Side-chain swaps in a minibinder for a RimI-like acetylase

The starting design is a 72-residue minibinder, a long loop followed by three helices, modelled against the ribosomal protein S18 acetylase RimI-like enzyme of Sphingobacterium.

Target: MDYITIERIGLSRQDEVIAYVLKARKELFPGLDHDRLPVDLSAFQATYIEDKQGAFLVGRNTRGDIVAAIGMLRYDGRFPFLKFRQDDAVEIVRLYVDKRYRRQGLGLKLFHALQDIARHQGVKTFYLHTHPFLSGALAFWTICGFRELVTKIHGDFETIHMLNSDLDVQVLH

Starting design: GEFGGLPGFHAESDSDEFILWWLMRRADPGDEDAAKAIRYARLYSDTRDPRYYRLMMKYFERFLAKRRAARQ

Folding the sequences together gives this model.
């Protein structure tokens, strides 16, 4: 049985993690320009280590290989139609689980570990978006405690905006 | 389906990367709305400036509207 250790990434490990995320991105989007480093990765230390709203976790197998990743970062407020306090929210990003380790609850373990770190850092609201054509994503995030906040429809392209907040449960009357 | 090649449940990406990937595979090379959406997706990726995300979506929505009309 392959035991997976969950690790929060600090200063000395960021290059290994960036390489893993880029490998996962290449698998997801083989036609993209992978020489262009997204800013969350090029500024990994500032984004995920130094910012109190940031964290990056990996799962490692018994040989020390990274087999899963998840991050959170400061939500940038790009969706002005959302009705939550955006300066208190983090966005879940960069979730990936190696194909060989899927359907073993590792994604849920990663999120719960991240959620625990976020709560210790004073973060109470998690934001993400997903799409109905990503099979299983809606069900997974619902199991993680996210609720559908709004769905935006742009013809055949749908975006489901989801929130997990300690603060929003009892508001509507 | 039309978005084949993406892992399901255990993978997540920002819409800008998904939209960029989708447009690069499907848009005609001369489509000006697609070209602008691609440019702004890349600018968003480089900066995480919300203004570029909104511009990306503006031109992506225009492209989708033209694509939908062409199917009628």
């Amino acid at each position: 049985m392959d035991y997976i250790t969950i690790e929060r990434i600090g200063l000395s490990r960021q290059d290994e993690v960036i390489a893993y995320v880029l490998k996962a991105r290449k698998e997801l989007f083989p036609g993209l320009d992978h020489d262009r480093l997204p800013v969350d990765l090029s500024a990994f230390q500032a984004t995920y280590i130094e910012d109190k709203q940031g964290a990056f976790l990996v799962g490692r197998n018994t040989r020390g290989d990274i087999v899963a990743a998840i991050g959170m970062l400061r939500y940038d407020g790009r969706f002005p139609f959302l009705k939550f306090r955006q300066d208190d929210a983090v966005e879940i990003v960069r979730l990936y689980v190696d194909k060989r380790y899927r359907r073993q609850g590792l994604g849920l373990k990663l999120f719960h570990a991240l959620q625990d770190i976020a709560r210790h850092q004073g973060v109470k609201t998690f934001y993400l978006h997903t799409h109905p054509f990503l099979s299983g994503a809606l069900a997974f995030w619902t199991i993680c405690g996210f609720r559908e906040l709004v769905t935006k429809i742009h013809g055949d392209f749908e975006t489901i905006h989801m929130l997990n907040s300690d603060l929003d449960v009892q508001v509507l009357h | 389906g039309e978005f084949g090649g993406l892992p399901g449940f255990h993978a997540e990406s920002d819409s800008d990367e998904f939209i960029l990937w989708w447009l690069m595979r499907r848009a005609d090379p001369g489509d000006e709305d697609a070209a602008k959406a691609i440019r702004y997706a890349r600018l968003y990726s480089d900066t995480r400036d919300p203004r570029y995300y909104r511009l990306m979506m503006k031109y992506f929505e225009r492209f989708l509207a033209k694509r939908r009309a062409a199917r009628q």

The binder's opening loop runs beside the target's L95 and V97, and helix 1 lies against target F29, L32 and F157. Helix 2 and the following loop meet target R36, V39 and D76, while helix 3 reaches from target R78 to H154. All structures and binding effects described here come from computation, not experiment. Each variant is made from the incumbent, the best design so far, and compared with it.

1. W21F replaces a helix 1 tryptophan that rests on the target's F29 and L32. Predicted affinity increases, and the variant becomes the incumbent. F21 keeps both partners and adds target P30, so the smaller ring probably fits this nonpolar loop more closely.

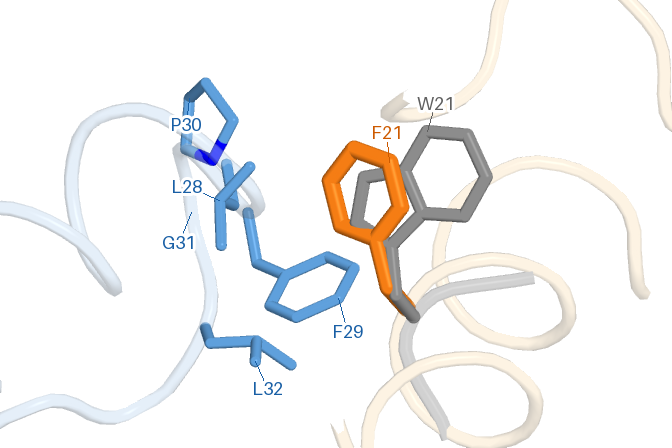
W21F near target F29, P30 and L32, with the old side chain gray, the new one orange and target residues blue. In every panel, a dashed line is a polar contact in that particular model; the description keeps to bonds found in a majority of the models.

2. E17D shortens a helix 1 glutamate that forms salt bridges with target R25 and R94 and touches F29. F60A removes a helix 3 ring lying on target F157. By the model, the variant is far less likely to bind, and no reliable pose emerges. Lost reach toward the arginines, lost aromatic packing or both could be responsible.

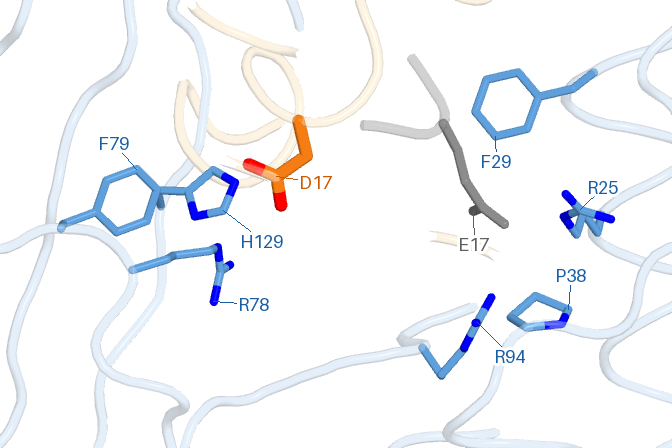
E17D, overlaid on the earlier pose, with target R25, F29 and R94.

3. E12S changes a loop glutamate that, in the incumbent, only grazes target residues including R94, L95 and W141. R26E reverses a helix 1 charge with no lasting target contact. Predicted affinity increases, and both swaps are kept. S12 hydrogen-bonds to the backbone of target I92 and nestles against L128 and W141, while E26 stays clear. A small, neutral side chain plausibly suits this recess, though the swaps are not separated.

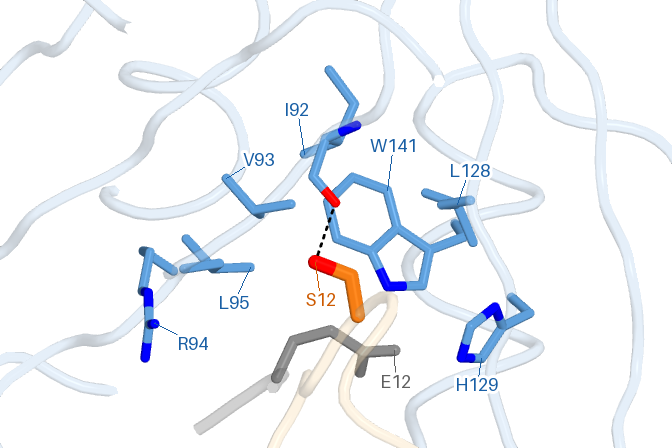
E12S among target I92, L128 and W141.

4. F3M alters a loop ring that contacts target F133, D156 and F157, and Y53H alters a helix 3 ring on target R78 and F79. Predicted affinity falls sharply. The pose shifts, leaving M3 just brushing target G136 and A139, although H53 retains its partners. Either lost packing at position 3 or a smaller ring at 53 may contribute.

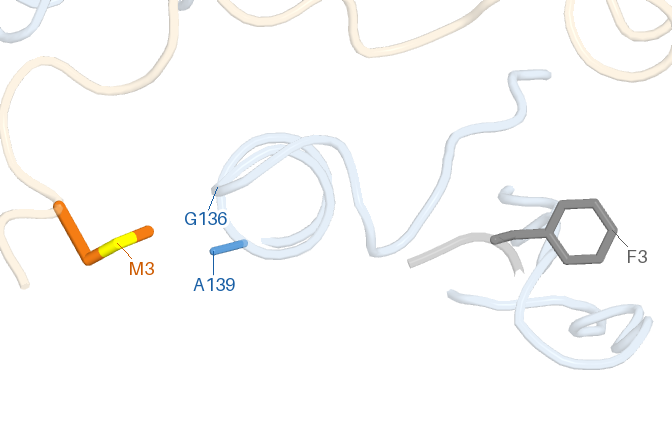
F3M with target G136 and A139, the old binder overlaid on the new pose.

5. R42Y replaces a helix 2 arginine that skims target R36, and R54Q replaces a helix 3 arginine that touches target P80 and hydrogen-bonds to the G77 and R78 backbone. Predicted affinity is essentially unchanged, so the incumbent stands. Y42 lies on target D33 and R36 and bonds to the D33 backbone, whereas Q54 makes only faint contact. Gain and loss may cancel.

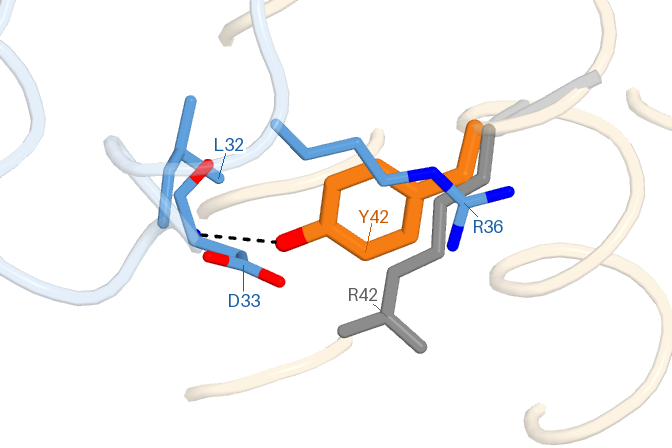
R42Y beside target L32, D33 and R36.

6. A11Y enlarges a loop residue whose backbone hydrogen-bonds to target T130, and D14A trims an aspartate that grazes target F29 and H129. The model rates this variant more likely to bind, making it the incumbent. Y11 only brushes target L95, T130 and W141, and A14 brushes H129, so the contacts do not explain the gain. Shedding an unpaired charge at the interface is one possibility.

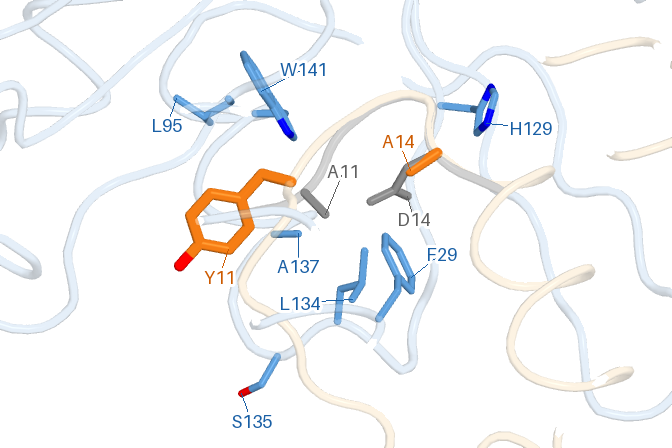
A11Y and D14A near target F29, L95, H129 and W141.

7. F60L, made alone, replaces the helix 3 ring on target F157. The result is a large decrease in predicted affinity. L60 has no stable target contact, suggesting that hydrophobicity is insufficient without the reach and flat face of phenylalanine. This also fits variant 2, which carried alanine here.

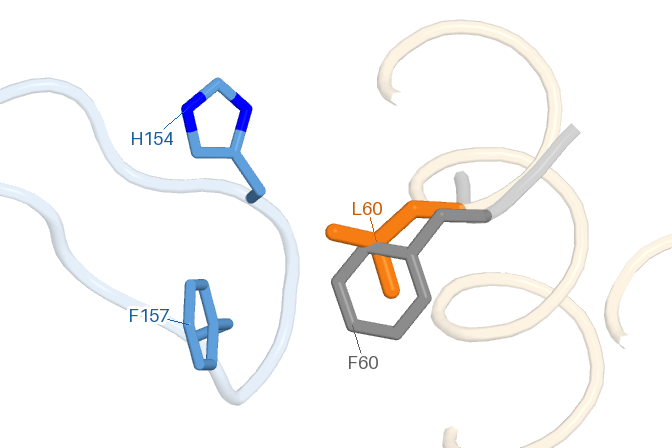
F60L opposite target H154 and F157.

8. L6I changes a loop residue with no persistent target contact. F18M replaces a helix 1 ring surrounded by target F29, H131, F133, L134 and F157. Predicted affinity decreases. I6 grazes target R102, and M18 keeps the old partners except H131. A flexible chain may fill this aromatic cluster less well than a ring, but L6I could share the blame.

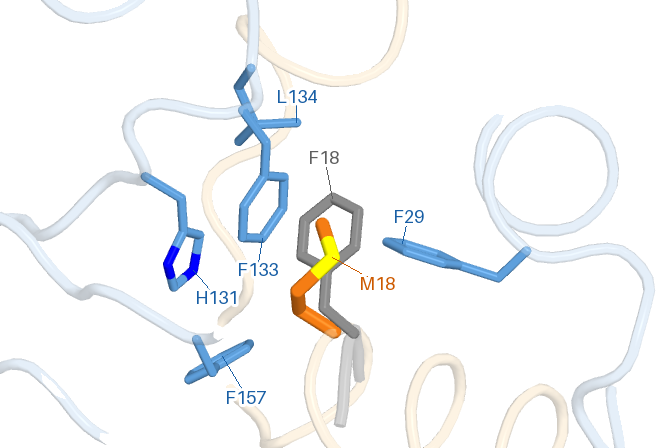
F18M among target F29, H131, F133, L134 and F157.

9. S12D puts a charge on the loop residue that bonds to the target's I92 backbone and touches L128 and W141. Binding becomes less likely, by the model. D12 abandons those partners for target V93 and R94, bonding to the R94 backbone. Like the original glutamate, aspartate seems poorly suited to the recess that serine occupies.

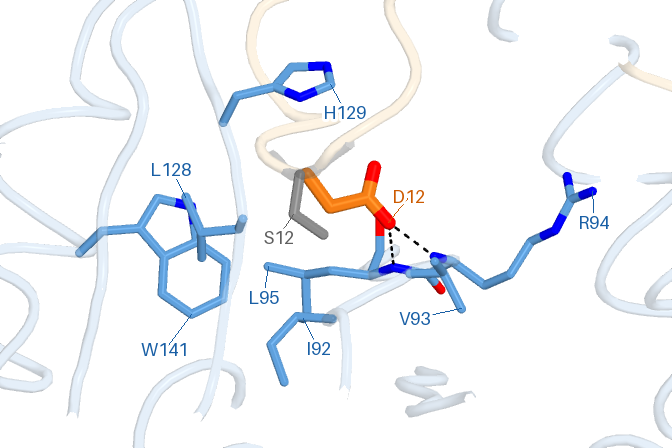
S12D with target I92, V93, R94, L128 and W141.

10. Y53D replaces the helix 3 ring on target R78 and F79, and R68N changes an arginine that hardly reaches target G155. Predicted affinity drops steeply, and the model finds no dependable pose. Y53D is the likelier cause, since a ring can lie against arginine and phenylalanine in a way that a short acid cannot, but neither swap is tested alone.

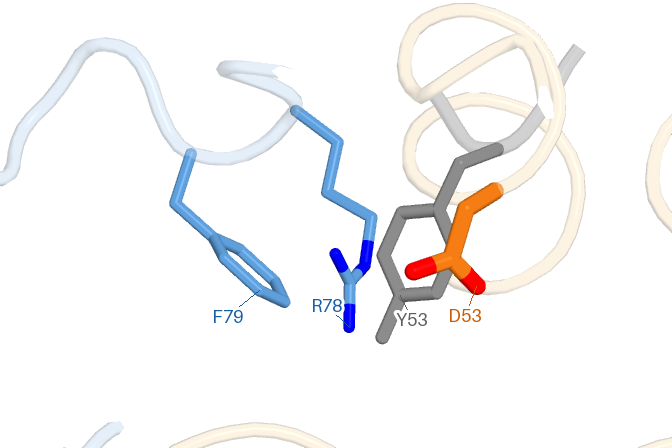
Y53D, overlaid on the earlier pose, with target R78 and F79.

11. F3Y adds a hydroxyl to the loop ring on target F133, and E61D shortens a helix 3 glutamate that touches and hydrogen-bonds to target H154. Predicted affinity holds about level, and neither swap is kept. Y3 contacts target F133 and F157, and D61 preserves the H154 interactions. Both apparently retain the chemistry that matters.

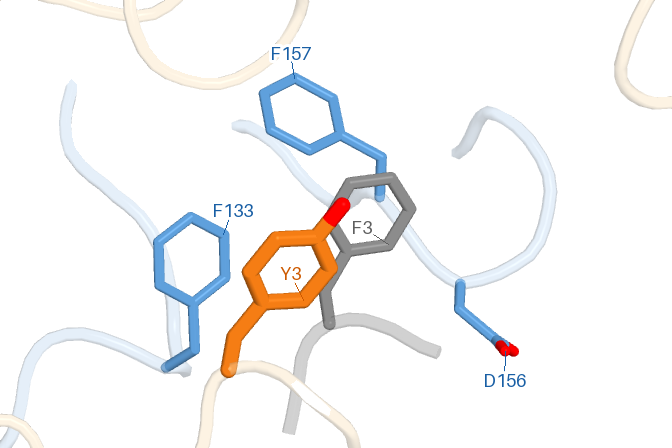
F3Y beside target F133, D156 and F157.

12. F21Y adds a hydroxyl to the helix 1 ring on target F29, P30 and L32. The variant is about as likely to bind, by the model, and the incumbent remains. Y21 has the same partners. This site appears to prefer a six-membered ring to the bulkier tryptophan, with or without the hydroxyl.

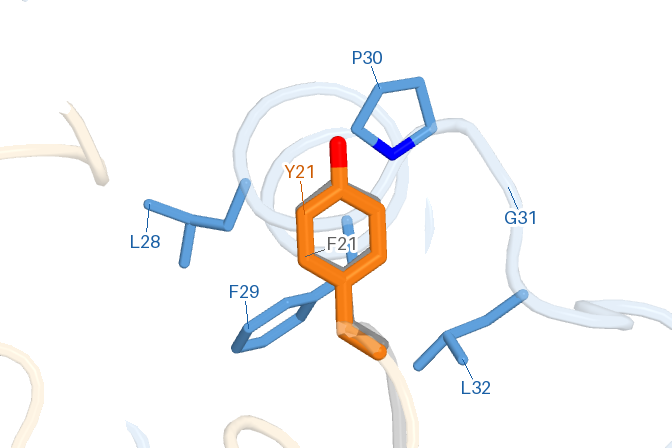
F21Y against target F29, P30 and L32.

13. R42Q removes a helix 2 positive charge lying against target R36. R48M replaces a loop arginine that forms salt bridges with target D76 and E91 and rests on V39 and L73, near R78. Predicted affinity decreases greatly. Q42 loses contact, M48 retains only target V39, and binder S13 loses its bond to target E91. Because variant 5 tolerates losing R42, the missing salt bridges are the stronger suspect.

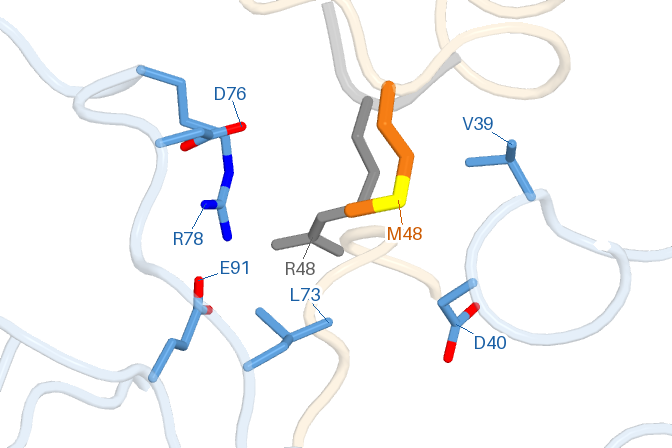
R48M among target V39, L73, D76, R78 and E91.

14. L6I again changes the loop leucine that lacks a steady partner, now with L20F, which enlarges a helix 1 residue on target L32. By the model, binding is much less likely. I6 touches target L28 and F20 still meets L32, but binder S12 loses target W141, and S13 loses its bonds to target E91 and I92. Either swap may disturb the loop's seating.

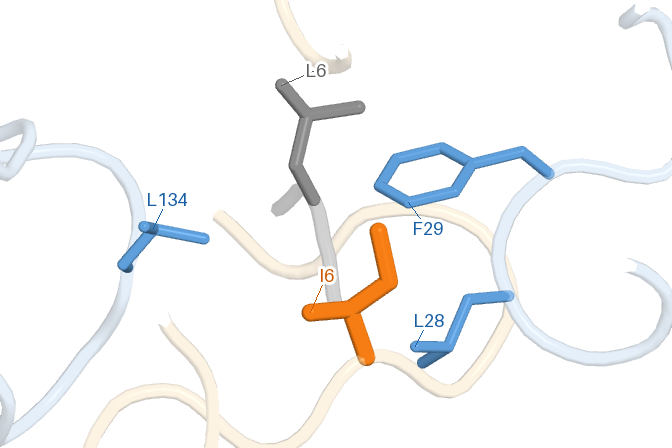
L6I near target L28, F29 and L134, the old binder overlaid on the new pose.

15. Y11Q replaces the loop tyrosine that skims target L95, T130 and W141, and E61S shortens the helix 3 glutamate bonded to target H154. Predicted affinity scarcely moves, and the incumbent is retained. Q11 touches target L28 and bonds through its backbone to T130. S61 gives up packing but still bonds to target H154, suggesting that neither a charge here nor a ring at 11 is essential.

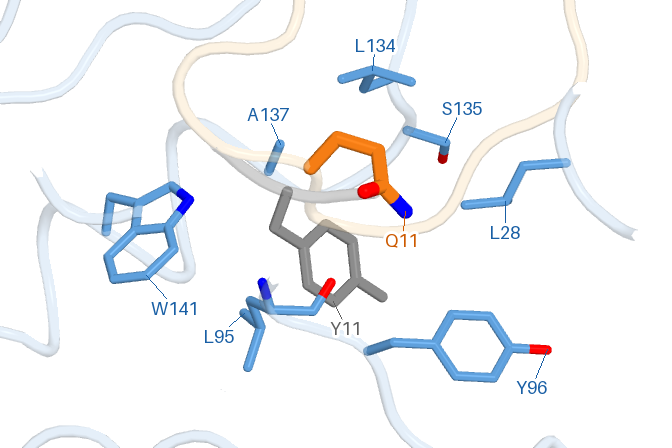
Y11Q near target L28, L95 and W141.

16. F18M again replaces the ring in the target's aromatic cluster, this time with D46P, which changes a helix 2 aspartate salt-bridged to target R36. Predicted affinity declines markedly. M18 keeps all the old partners, but P46 only grazes target R36, L37 and V39, and binder S13 loses its bonds to target E91 and I92. The lost salt bridge and proline's backbone constraints may add to any cost of methionine.

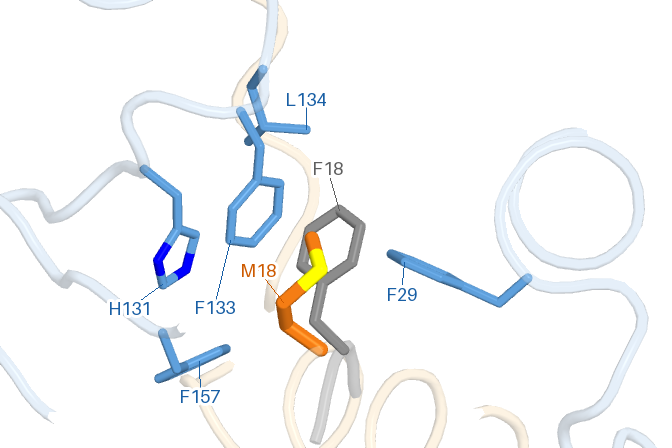
F18M with target F29, H131, F133, L134 and F157.

The best design is variant 6, carrying A11Y, E12S, D14A, W21F and R26E. Its modelled interface is confident, and its predicted affinity is far higher than that of the starting design.

Final design: GEFGGLPGFHYSSASDEFILFWLMREADPGDEDAAKAIRYARLYSDTRDPRYYRLMMKYFERFLAKRRAARQ

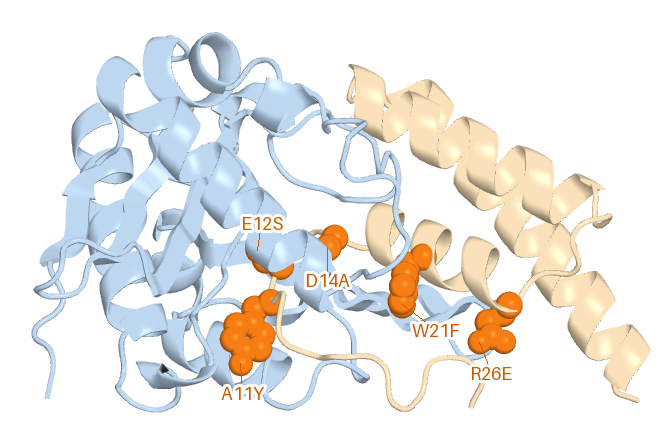
The final complex, with the target pale blue, the binder pale orange and side chains that differ from the start as orange spheres.

For this target, the predictions favor well-placed aromatic rings. The clearest cases, from single swaps, are binder F60 against target F157 and phenylalanine or tyrosine at 21 against target F29, P30 and L32. Paired swaps also support rings at 3, near target F133, at 18, in the aromatic cluster, and at 53, on target R78 and F79.

In the binder's loop, the predictions favor a small, neutral serine at 12, with S13 bonding to target E91, I92 and H129. Less directly, they support keeping binder E17 with target R25 and R94, binder D46 with target R36, and binder R48 with target D76 and E91. Binder positions 11, 42, 54 and 61 appear more forgiving, although every residue tried at 61 hydrogen-bonds to target H154. The changes to avoid, by the model, are an acid at 12, loss of the interface rings or salt bridges, and the combination of isoleucine at 6 with phenylalanine at 20.